# Fitting an antibody to the aromatic helices of an excisionase-family protein

A helical surface of aromatic rings and small aliphatic groups, interspersed with polar side chains, poses a problem of both shape and chemistry. A binder has to cover the nonpolar parts without crowding them, while leaving each polar group a partner or access to water. Here that surface belongs to a bacterial DNA binding domain-containing protein of the excisionase family, and the binder is an antibody Fv.

Target sequence: MTDPTPGPDHPAELLTIGEAAQLLRAPVATLRYWRHLGTGPHSFRLGRRVVYRRDDLHAWIDGQAASGSGVSSGPLDPRLPQ

Starting design: VH: QVQLQESGPGLVKPSETLSLTCTVSGFSITSGYPHWVRQAPGKGLEWLGVIFSDGEAFYNTPFTSRLTISVDTSKNQFSLKLSSVTAADTAVYYCARLSPTTDMHWGQGTLVTVSS VL: EIVLTQSPDFQSVTPKEKVTITCRASQSVENLLHWYQQKPDQSPKLLIKHASTLASGIPSRFSGSGSGTDFTLTINSLEAEDAATYYCQQLFEPLSTFGQGTKLEIK

Computed backbone of the complex, before any changes:
């Protein structure tokens, strides 16, 4: 009946929009806004639910940090679709 | 063709509530993001807030205690109420709409003067 | 709150010259940055959307570039009618913000 709850050592691979919002420290409404505008972390529908891959959230965060820090790419070009 | 038109009183007494309505034509109000923006005489643009189709609103921080934005989908209108106004709230008030394609369409603006 | 800082605040320019206006965001806004032109007693007019896409009906002498935190509006041969105040706006977060404005005058 009850699914296993992820712990600190085994974080969930797929996150709901609410869990993604908590990870980003942003309101759920902001994530919906980003989805409507086609921006923000990559998301997809799984059945009737919108979900995010944990790796996609982290990749998006890393992209935000890099663009704000002025970090040069060095010898490696940005990898698409990074 | 999208058109936005502000309406409401042009003169409001101090301590009272400023109330404006924006009528949208050409698109359903639920298909975009309604914004309110104001501009005091001789000053820059000041963003006030936005409301989503589900009723969730976001307000510029200084206004969170005084500002309410609402939508009337049956009339294709959205509204602004700013309570406890002072002379500092004298400004041209614009309604605007961010479309899904990220175009921003603006009303012509309406001057609201706060004076006894 | 994402703060947008424009530079310069004011610029007096000669017709036909190239003009550059910058907008710096306090954190990444990706490409959700719009540029507006506002003439006295008029509503703002959309010039550039998504940092670099020219809005419908806007002359090709206007262009925009940048992403993340640093953005530039360029006017490649200033004309007299370009005298106006220019604003950047981020629409990345629902809590939007404007830059403080850049006023261009013609010498």
């Amino acid at each position: 009946m009850t699914d296993p709850t992820p712990g600190p050592d085994h974080p969930a691979e797929l996150l709901t929009i609410g869990e993604a919002a908590q990870l980003l420290r942003a309101p759920v409404a902001t994530l919906r806004y980003w989805r409507h505008l086609g921006t923000g972390p990559h998301s997809f529908r799984l059945g009737r639910r919108v979900v995010y891959r944990r790796d996609d959230l982290h990749a998006w965060i890393d992209g935000q940090a890099a663009s704000g820090s002025g970090v040069s790419s060095g010898p490696l070009d940005p990898r698409l679709p990074q | 063709q999208v058109q936005l038109q502000e309406s409401g009183p042009g003169l409001v007494k101090p301590s009272e509530t400023l109330s404006l309505t924006c009528t949208v034509s050409g698109f359903s109000i639920t298909s975009g993001y309604p914004h309110w923006v104001r501009q005091a005489p001789g000053k820059g643009l000041e963003w006030l807030g936005v409301i989503f189709s589900d009723g969730e609103a976001f307000y510029n921080t200084p206004f969170t205690s005084r500002l309410t934005i609402s939508v009337d989908t049956s009339k294709n209108q959205f509204s602004l109420k700013l309570s406890s106004v002072t002379a500092a709230d004298t400004a041209v008030y614009y309604c605007a709409r961010l479309s899904p394609t990220t175009d921003m369409h603006w009303g012509q603006g309406t001057l609201v003067t706060v004076s006894s | 709150e994402i703060v947008l800082t424009q530079s310069p605040d004011f610029q007096s320019v000669t017709p036909k010259e190239k003009v550059t206006i910058t907008c710096r965001a306090s954190q990444s806004v990706e490409n959700l940055l719009h540029w507006y032109q506002q003439k006295p007693d008029q509503s703002p007019k959309l010039l550039i959307k998504h940092a670099s896409t020219l809005a419908s009906g806007i002359p090709s002498r206007f262009s925009g570039s940048g992403s993340g935190t640093d953005f530039t509006l360029t006017i490649n041969s200033l004309e007299a009618e370009d005298a106006a105040t220019y604003y950047c706006q981020q629409l990345f977060e629902p809590l939007s913000t404007f830059g403080q404005g850049t006023k261009l005058e013609i010498k």

The structures and all effects on binding are computed, so they are presumably reasonable guesses rather than measurements. Numbering runs sequentially along each chain, not by an antibody scheme, and binder residues are marked VH or VL.

In the starting model, VH loops meet target A29, Y33 and H36, while VL loops reach target T30, Y33, W34, T39, W60, Q64 and S67. Each round compares one substitution with the current lead, which begins as the starting design.

## Round 1

How would VL S28→E change the interaction with the target? It would weaken it, the prediction says.

In CDR-L1, the serine hydrogen bonds to target S67. Glutamate is longer, charged and normally unable to donate a hydrogen bond, so it may fit this spot poorly, though the variant cannot be placed reliably.

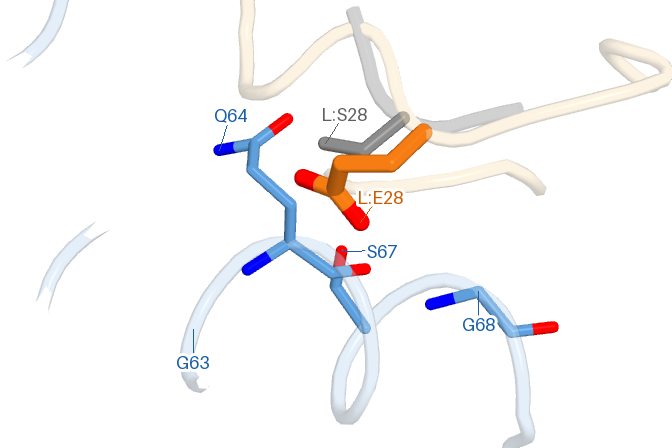
VL S28→E laid onto the earlier pose near target Q64, S67 and G68, with the old side chain gray, the new one orange and target residues blue. In every panel, a dashed line is a polar contact in that particular model; the description keeps to bonds found in a majority of the models.

## Round 2

Does binding rise after VL F92→S? No, it is predicted to fall sharply.

This CDR-L3 phenylalanine rests against target W34 and W60, and its backbone hydrogen bonds to target W34. The variant yields no trustworthy structure, but a small polar side chain is probably a poor neighbour for the tryptophans.

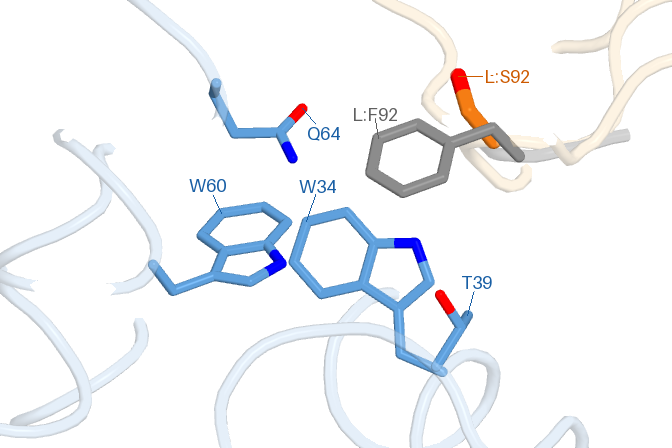
VL F92→S laid onto the earlier pose, beside target W34 and W60.

## Round 3

What consequence does VL F92→W have for binding? Predicted binding becomes weaker.

Tryptophan keeps an aromatic ring at the position facing target W34 and W60, yet the arrangement of the complex becomes uncertain. Aromatic character alone seems insufficient, and the larger indole may exceed the available space.

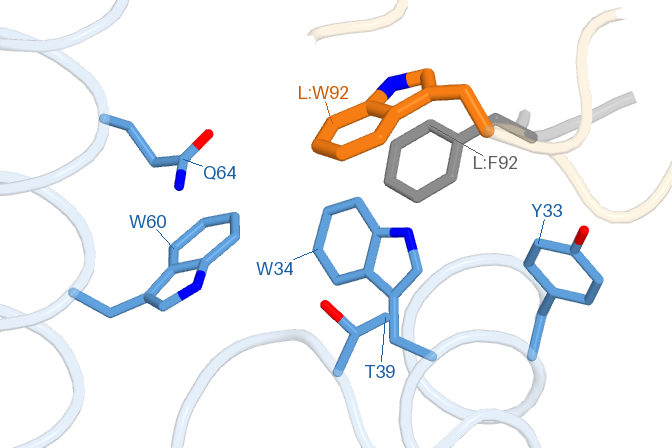
VL F92→W with target W34, T39 and W60.

## Round 4

Does VH L98→I damage binding to the target? It does; modelled binding suffers.

The CDR-H3 leucine lies against target Y33. Isoleucine is the same size but branches nearer the backbone, which may spoil the fit to that ring. Its own contacts cannot be assigned with confidence.

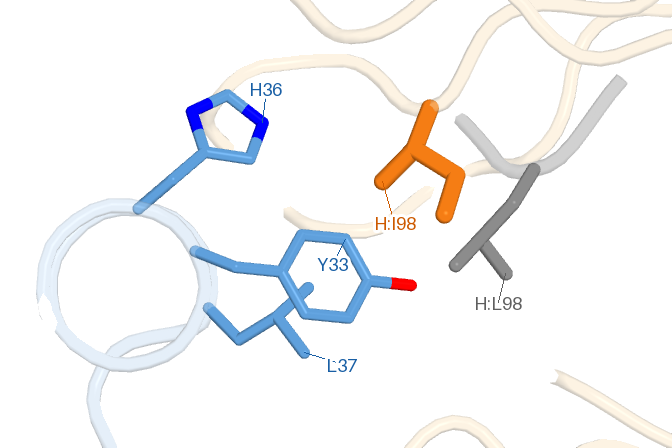
VH L98→I with target Y33, H36 and L37.

## Round 5

In which direction does affinity move with VL E30→Y? Downward, by prediction.

The CDR-L1 glutamate hydrogen bonds to target T39, W60 and Q64. A carboxylate can accept from several donors at once, an arrangement that a bulky phenol is unlikely to reproduce. No dependable placement emerges for the variant.

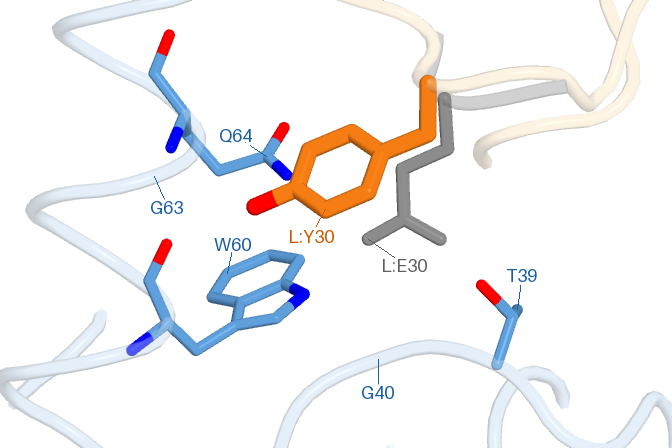
VL E30→Y laid onto the earlier pose, near target T39, W60 and Q64.

## Round 6

How would VH S31→G change the interaction? It likely wouldn't change predicted binding, and the current lead stays.

This CDR-H1 serine has no steady target contact, and glycine only grazes target H36. VH P100 gains contact with that histidine, while the hydrogen bonds from VH Y33 to target H36 and VL S28 to target S67 disappear. These changes may roughly cancel.

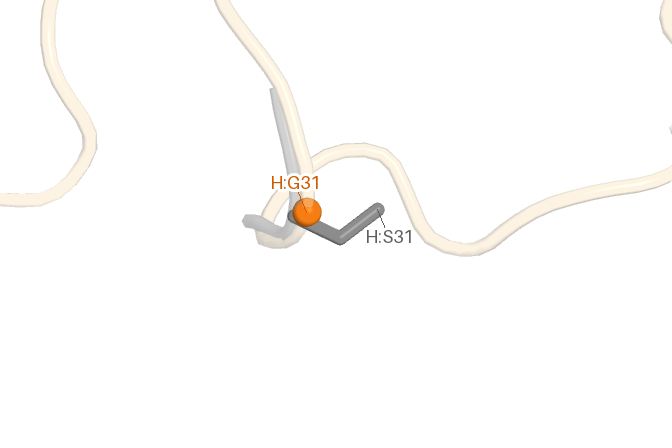
VH S31→G with the old binder laid onto the new pose and no target residue close enough to draw.

## Round 7

Does binding rise after VH Y33→L? No, computed binding falls steeply.

The CDR-H1 tyrosine contacts target Y33 and H36 and hydrogen bonds to the histidine. Leucine offers neither a flat ring nor a hydroxyl, and the variant finds no convincing position. Nonpolar bulk alone appears inadequate here.

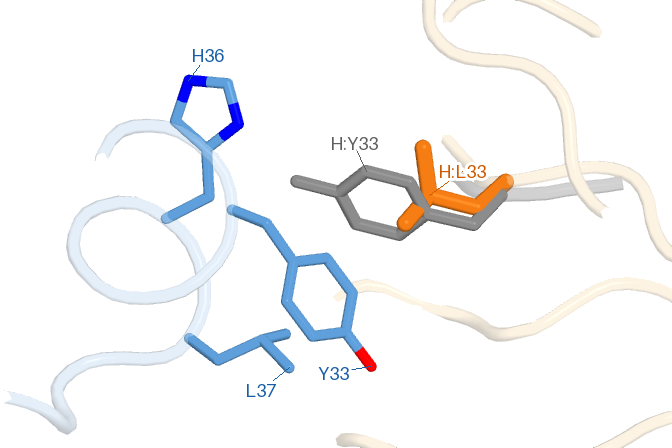
VH Y33→L laid onto the earlier pose, facing target Y33, H36 and L37.

## Round 8

What consequence does VH F52→T have for binding? Essentially none is predicted, so it is not carried forward.

The CDR-H2 phenylalanine covers target A29 and Y33, whereas threonine merely brushes the alanine. VH P100 gains contact with target H36, but hydrogen bonds are lost from VH Y33, VL S28 and VL E30 to target H36, S67 and W60, respectively. The ring seems dispensable, although the contacts do not explain why these losses cost so little.

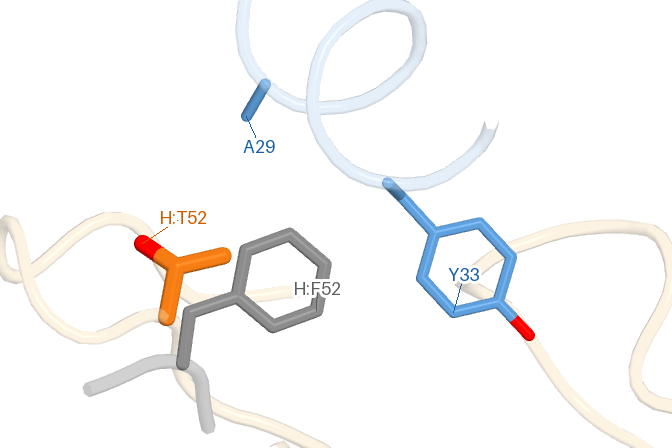
VH F52→T with target A29 and Y33.

## Round 9

Does VH F58→W damage binding? It does; binding is expected to suffer.

This CDR-H2 ring sits against target A29, whose methyl group lies close to the helix backbone. A wider indole may be hard to accommodate there, but the variant's geometry is too uncertain to confirm crowding.

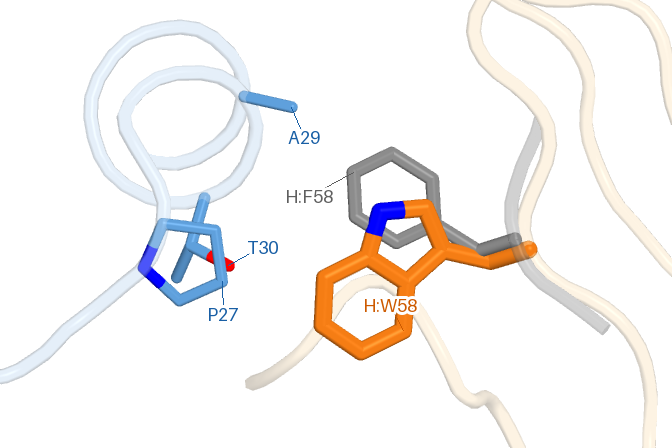
VH F58→W with target P27, A29 and T30.

## Round 10

In which direction does affinity move with VH F52→Y? Far downward, according to the prediction.

Tyrosine adds only a hydroxyl to the ring that meets target A29 and Y33, yet no reliable complex results. Since the smaller threonine is tolerated, the likely trouble is extra length or a buried polar group at the ring's tip.

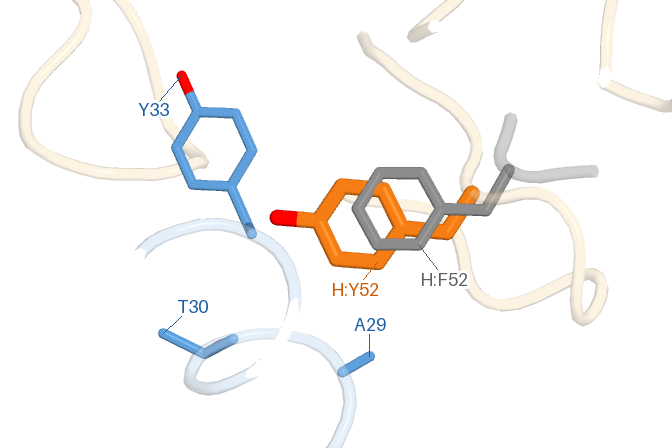
VH F52→Y with target A29, T30 and Y33.

## Round 11

How would VL F92→M change the interaction? Its modelled strength would likely stay the same, and the current lead is retained.

Methionine keeps the backbone hydrogen bond to target W34 but loses the ring's close contact with target W34 and W60. The bonds from VL S28 to target S67 and VL E30 to target W60 also lapse. Taken with serine and tryptophan, this suggests a preference for medium-sized nonpolar side chains, aromatic or not.

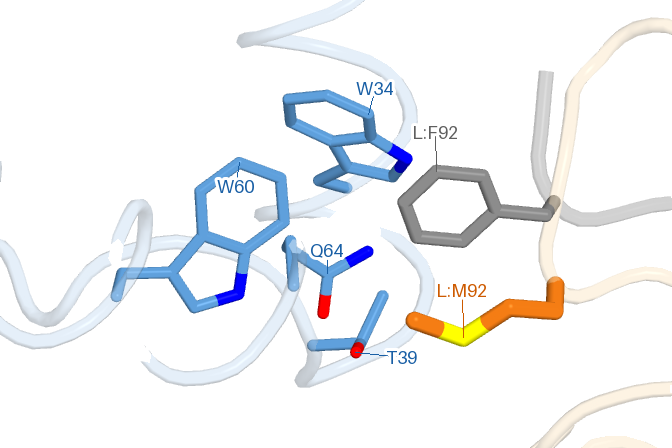
VL F92→M with target W34, W60 and Q64.

## Round 12

Does binding rise after VH Y33→S? No, it falls in the prediction.

Serine retains a hydroxyl but is probably too short to replace tyrosine's hydrogen bond to target H36 or its contact with target Y33. How the variant sits remains unresolved.

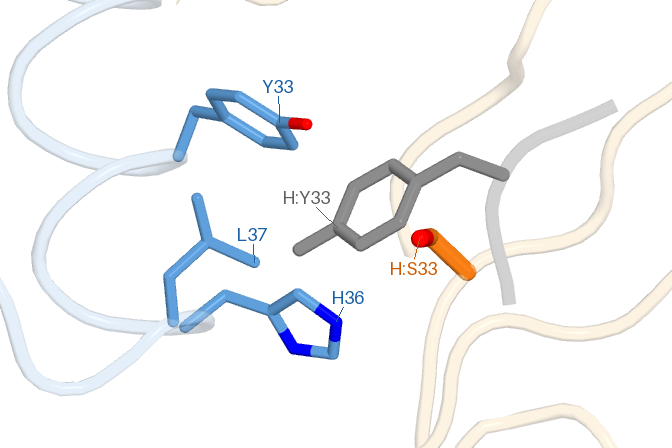
VH Y33→S with target Y33, H36 and L37.

## Round 13

What consequence does VL P94→L have for binding? Computed binding becomes weaker.

The proline nestles against target T30 and Y33, and its ring restricts the CDR-L3 backbone. Leucine may both loosen the loop and demand more room, though there is no firm structure to show either.

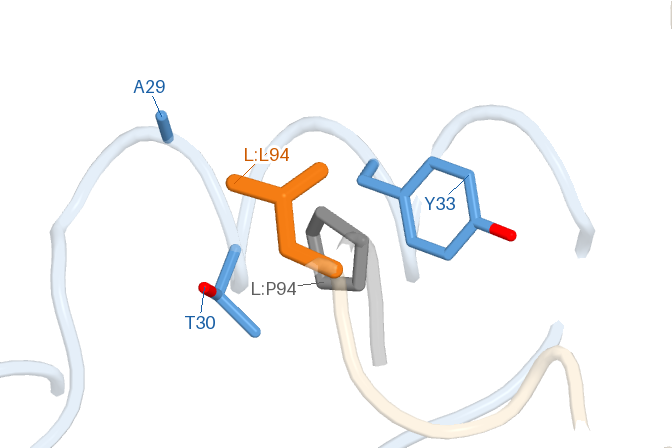
VL P94→L laid onto the earlier pose, near target A29, T30 and Y33.

## Round 14

Does VH Y33→T damage binding? It does; predicted binding suffers badly.

Threonine, like leucine and serine, leaves the placement in doubt. All three remove the phenol that meets target Y33 and H36, suggesting that its shape, reach and hydroxyl suit this spot. The contacts do not explain why serine costs less.

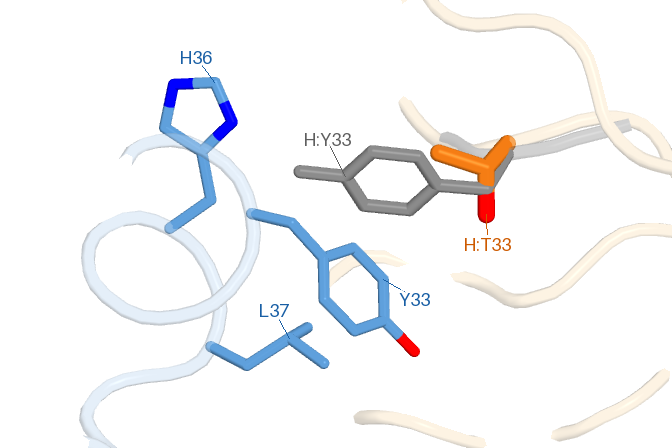
VH Y33→T laid onto the earlier pose, beside target Y33, H36 and L37.

## Round 15

In which direction does affinity move with VL L91→D? Steeply downward in the model.

This CDR-L3 leucine hydrogen bonds to target Y33 through its backbone, which aspartate could in principle also do. The variant nevertheless has no well-defined placement. Charge near a nonpolar surface or a disturbed loop may be responsible.

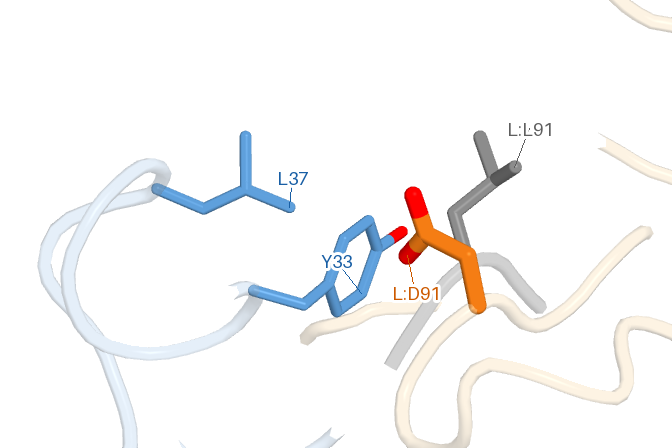
VL L91→D laid onto the earlier pose, near target Y33 and L37.

## Round 16

How would VH T102→F change the interaction? It is predicted to strengthen it greatly, and this variant becomes the current lead.

The CDR-H3 threonine scarcely reaches target L37, whereas phenylalanine settles against it, and the binder shifts. VH Y33 gives up contact with target Y33, gains target L37, and now hydrogen bonds to the backbone of target H36 in place of its earlier bond to that residue. VH F52 trades target A29 for target H36. Better burial of the target's leucine plausibly drives the gain, perhaps helped by these rearrangements.

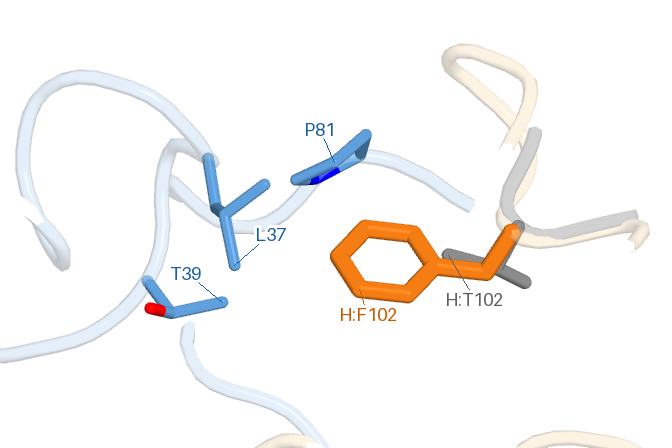
VH T102→F with target L37, T39 and P81, the old binder laid onto the new pose.

## Round 17

Does binding rise after VH S99→T? No, predicted binding stays flat, and the current lead keeps its serine.

Neither residue makes a lasting target contact from this CDR-H3 position, so the added methyl group presumably has little to act on.

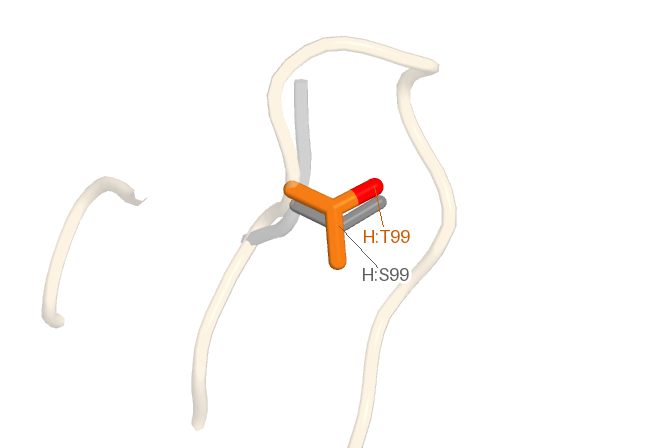
VH S99→T, with no target residue close enough to draw.

## Round 18

What consequence does VL E93→S have for binding? Predicted binding becomes stronger, and the substitution joins VH T102→F in the current lead.

Both glutamate and serine hydrogen bond to target Y33 through the CDR-L3 backbone, so that contact does not explain the gain. The binder shifts again, and a smaller, uncharged side chain may let the loop settle more comfortably.

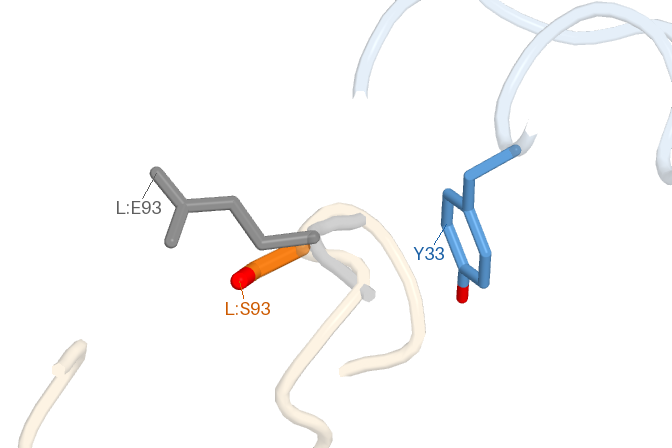
VL E93→S with target Y33.

## The resulting design

The best design overall carries VH T102→F + VL E93→S. It ranks far above the start, and its interface is predicted with moderate confidence.

Final sequence: VH: QVQLQESGPGLVKPSETLSLTCTVSGFSITSGYPHWVRQAPGKGLEWLGVIFSDGEAFYNTPFTSRLTISVDTSKNQFSLKLSSVTAADTAVYYCARLSPTFDMHWGQGTLVTVSS VL: EIVLTQSPDFQSVTPKEKVTITCRASQSVENLLHWYQQKPDQSPKLLIKHASTLASGIPSRFSGSGSGTDFTLTINSLEAEDAATYYCQQLFSPLSTFGQGTKLEIK

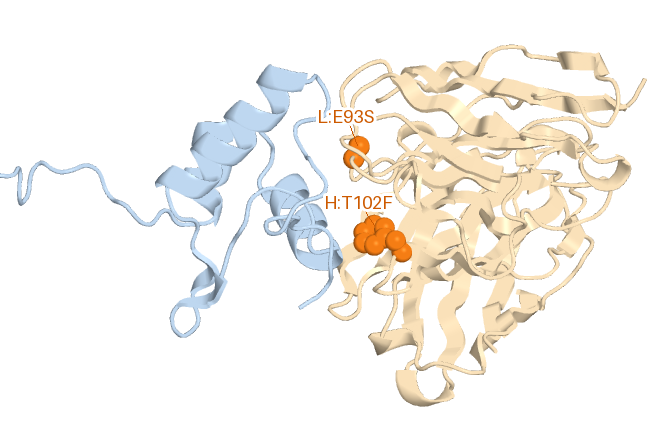
The whole final complex, with the target pale blue, the binder pale orange and the side chains of VH T102→F + VL E93→S as orange spheres.

## What this target wants from a binder

The predictions favor aromatic cover for target H36 and L37, with tyrosine at VH 33 and phenylalanine at VH 102. Around target A29, T30 and Y33, they favor keeping VH F58, VH L98 and VL P94. VH F52 also lies over this helix, although threonine is tolerated there in the starting design.

In CDR-L3, the backbones of VL 91 to 93 hydrogen bond to target Y33 and W34, but the side chains still matter. The preferred ones are leucine at VL 91, phenylalanine or methionine at VL 92, and serine over glutamate at VL 93.

Polar residues complete the modelled interface. In the final design, VL S28 bonds to the backbone of target G68 and VL E30 to target W60. VH E56 forms a salt bridge with target R32, though no round tests its contribution.

The predictions argue against enlarging the rings at VH 52, VH 58 or VL 92, replacing VH Y33 with a small or aliphatic residue, and putting serine at VL 92. They also disfavor an acidic side chain at VL 28 or VL 91, and tyrosine in place of the carboxylate at VL 30.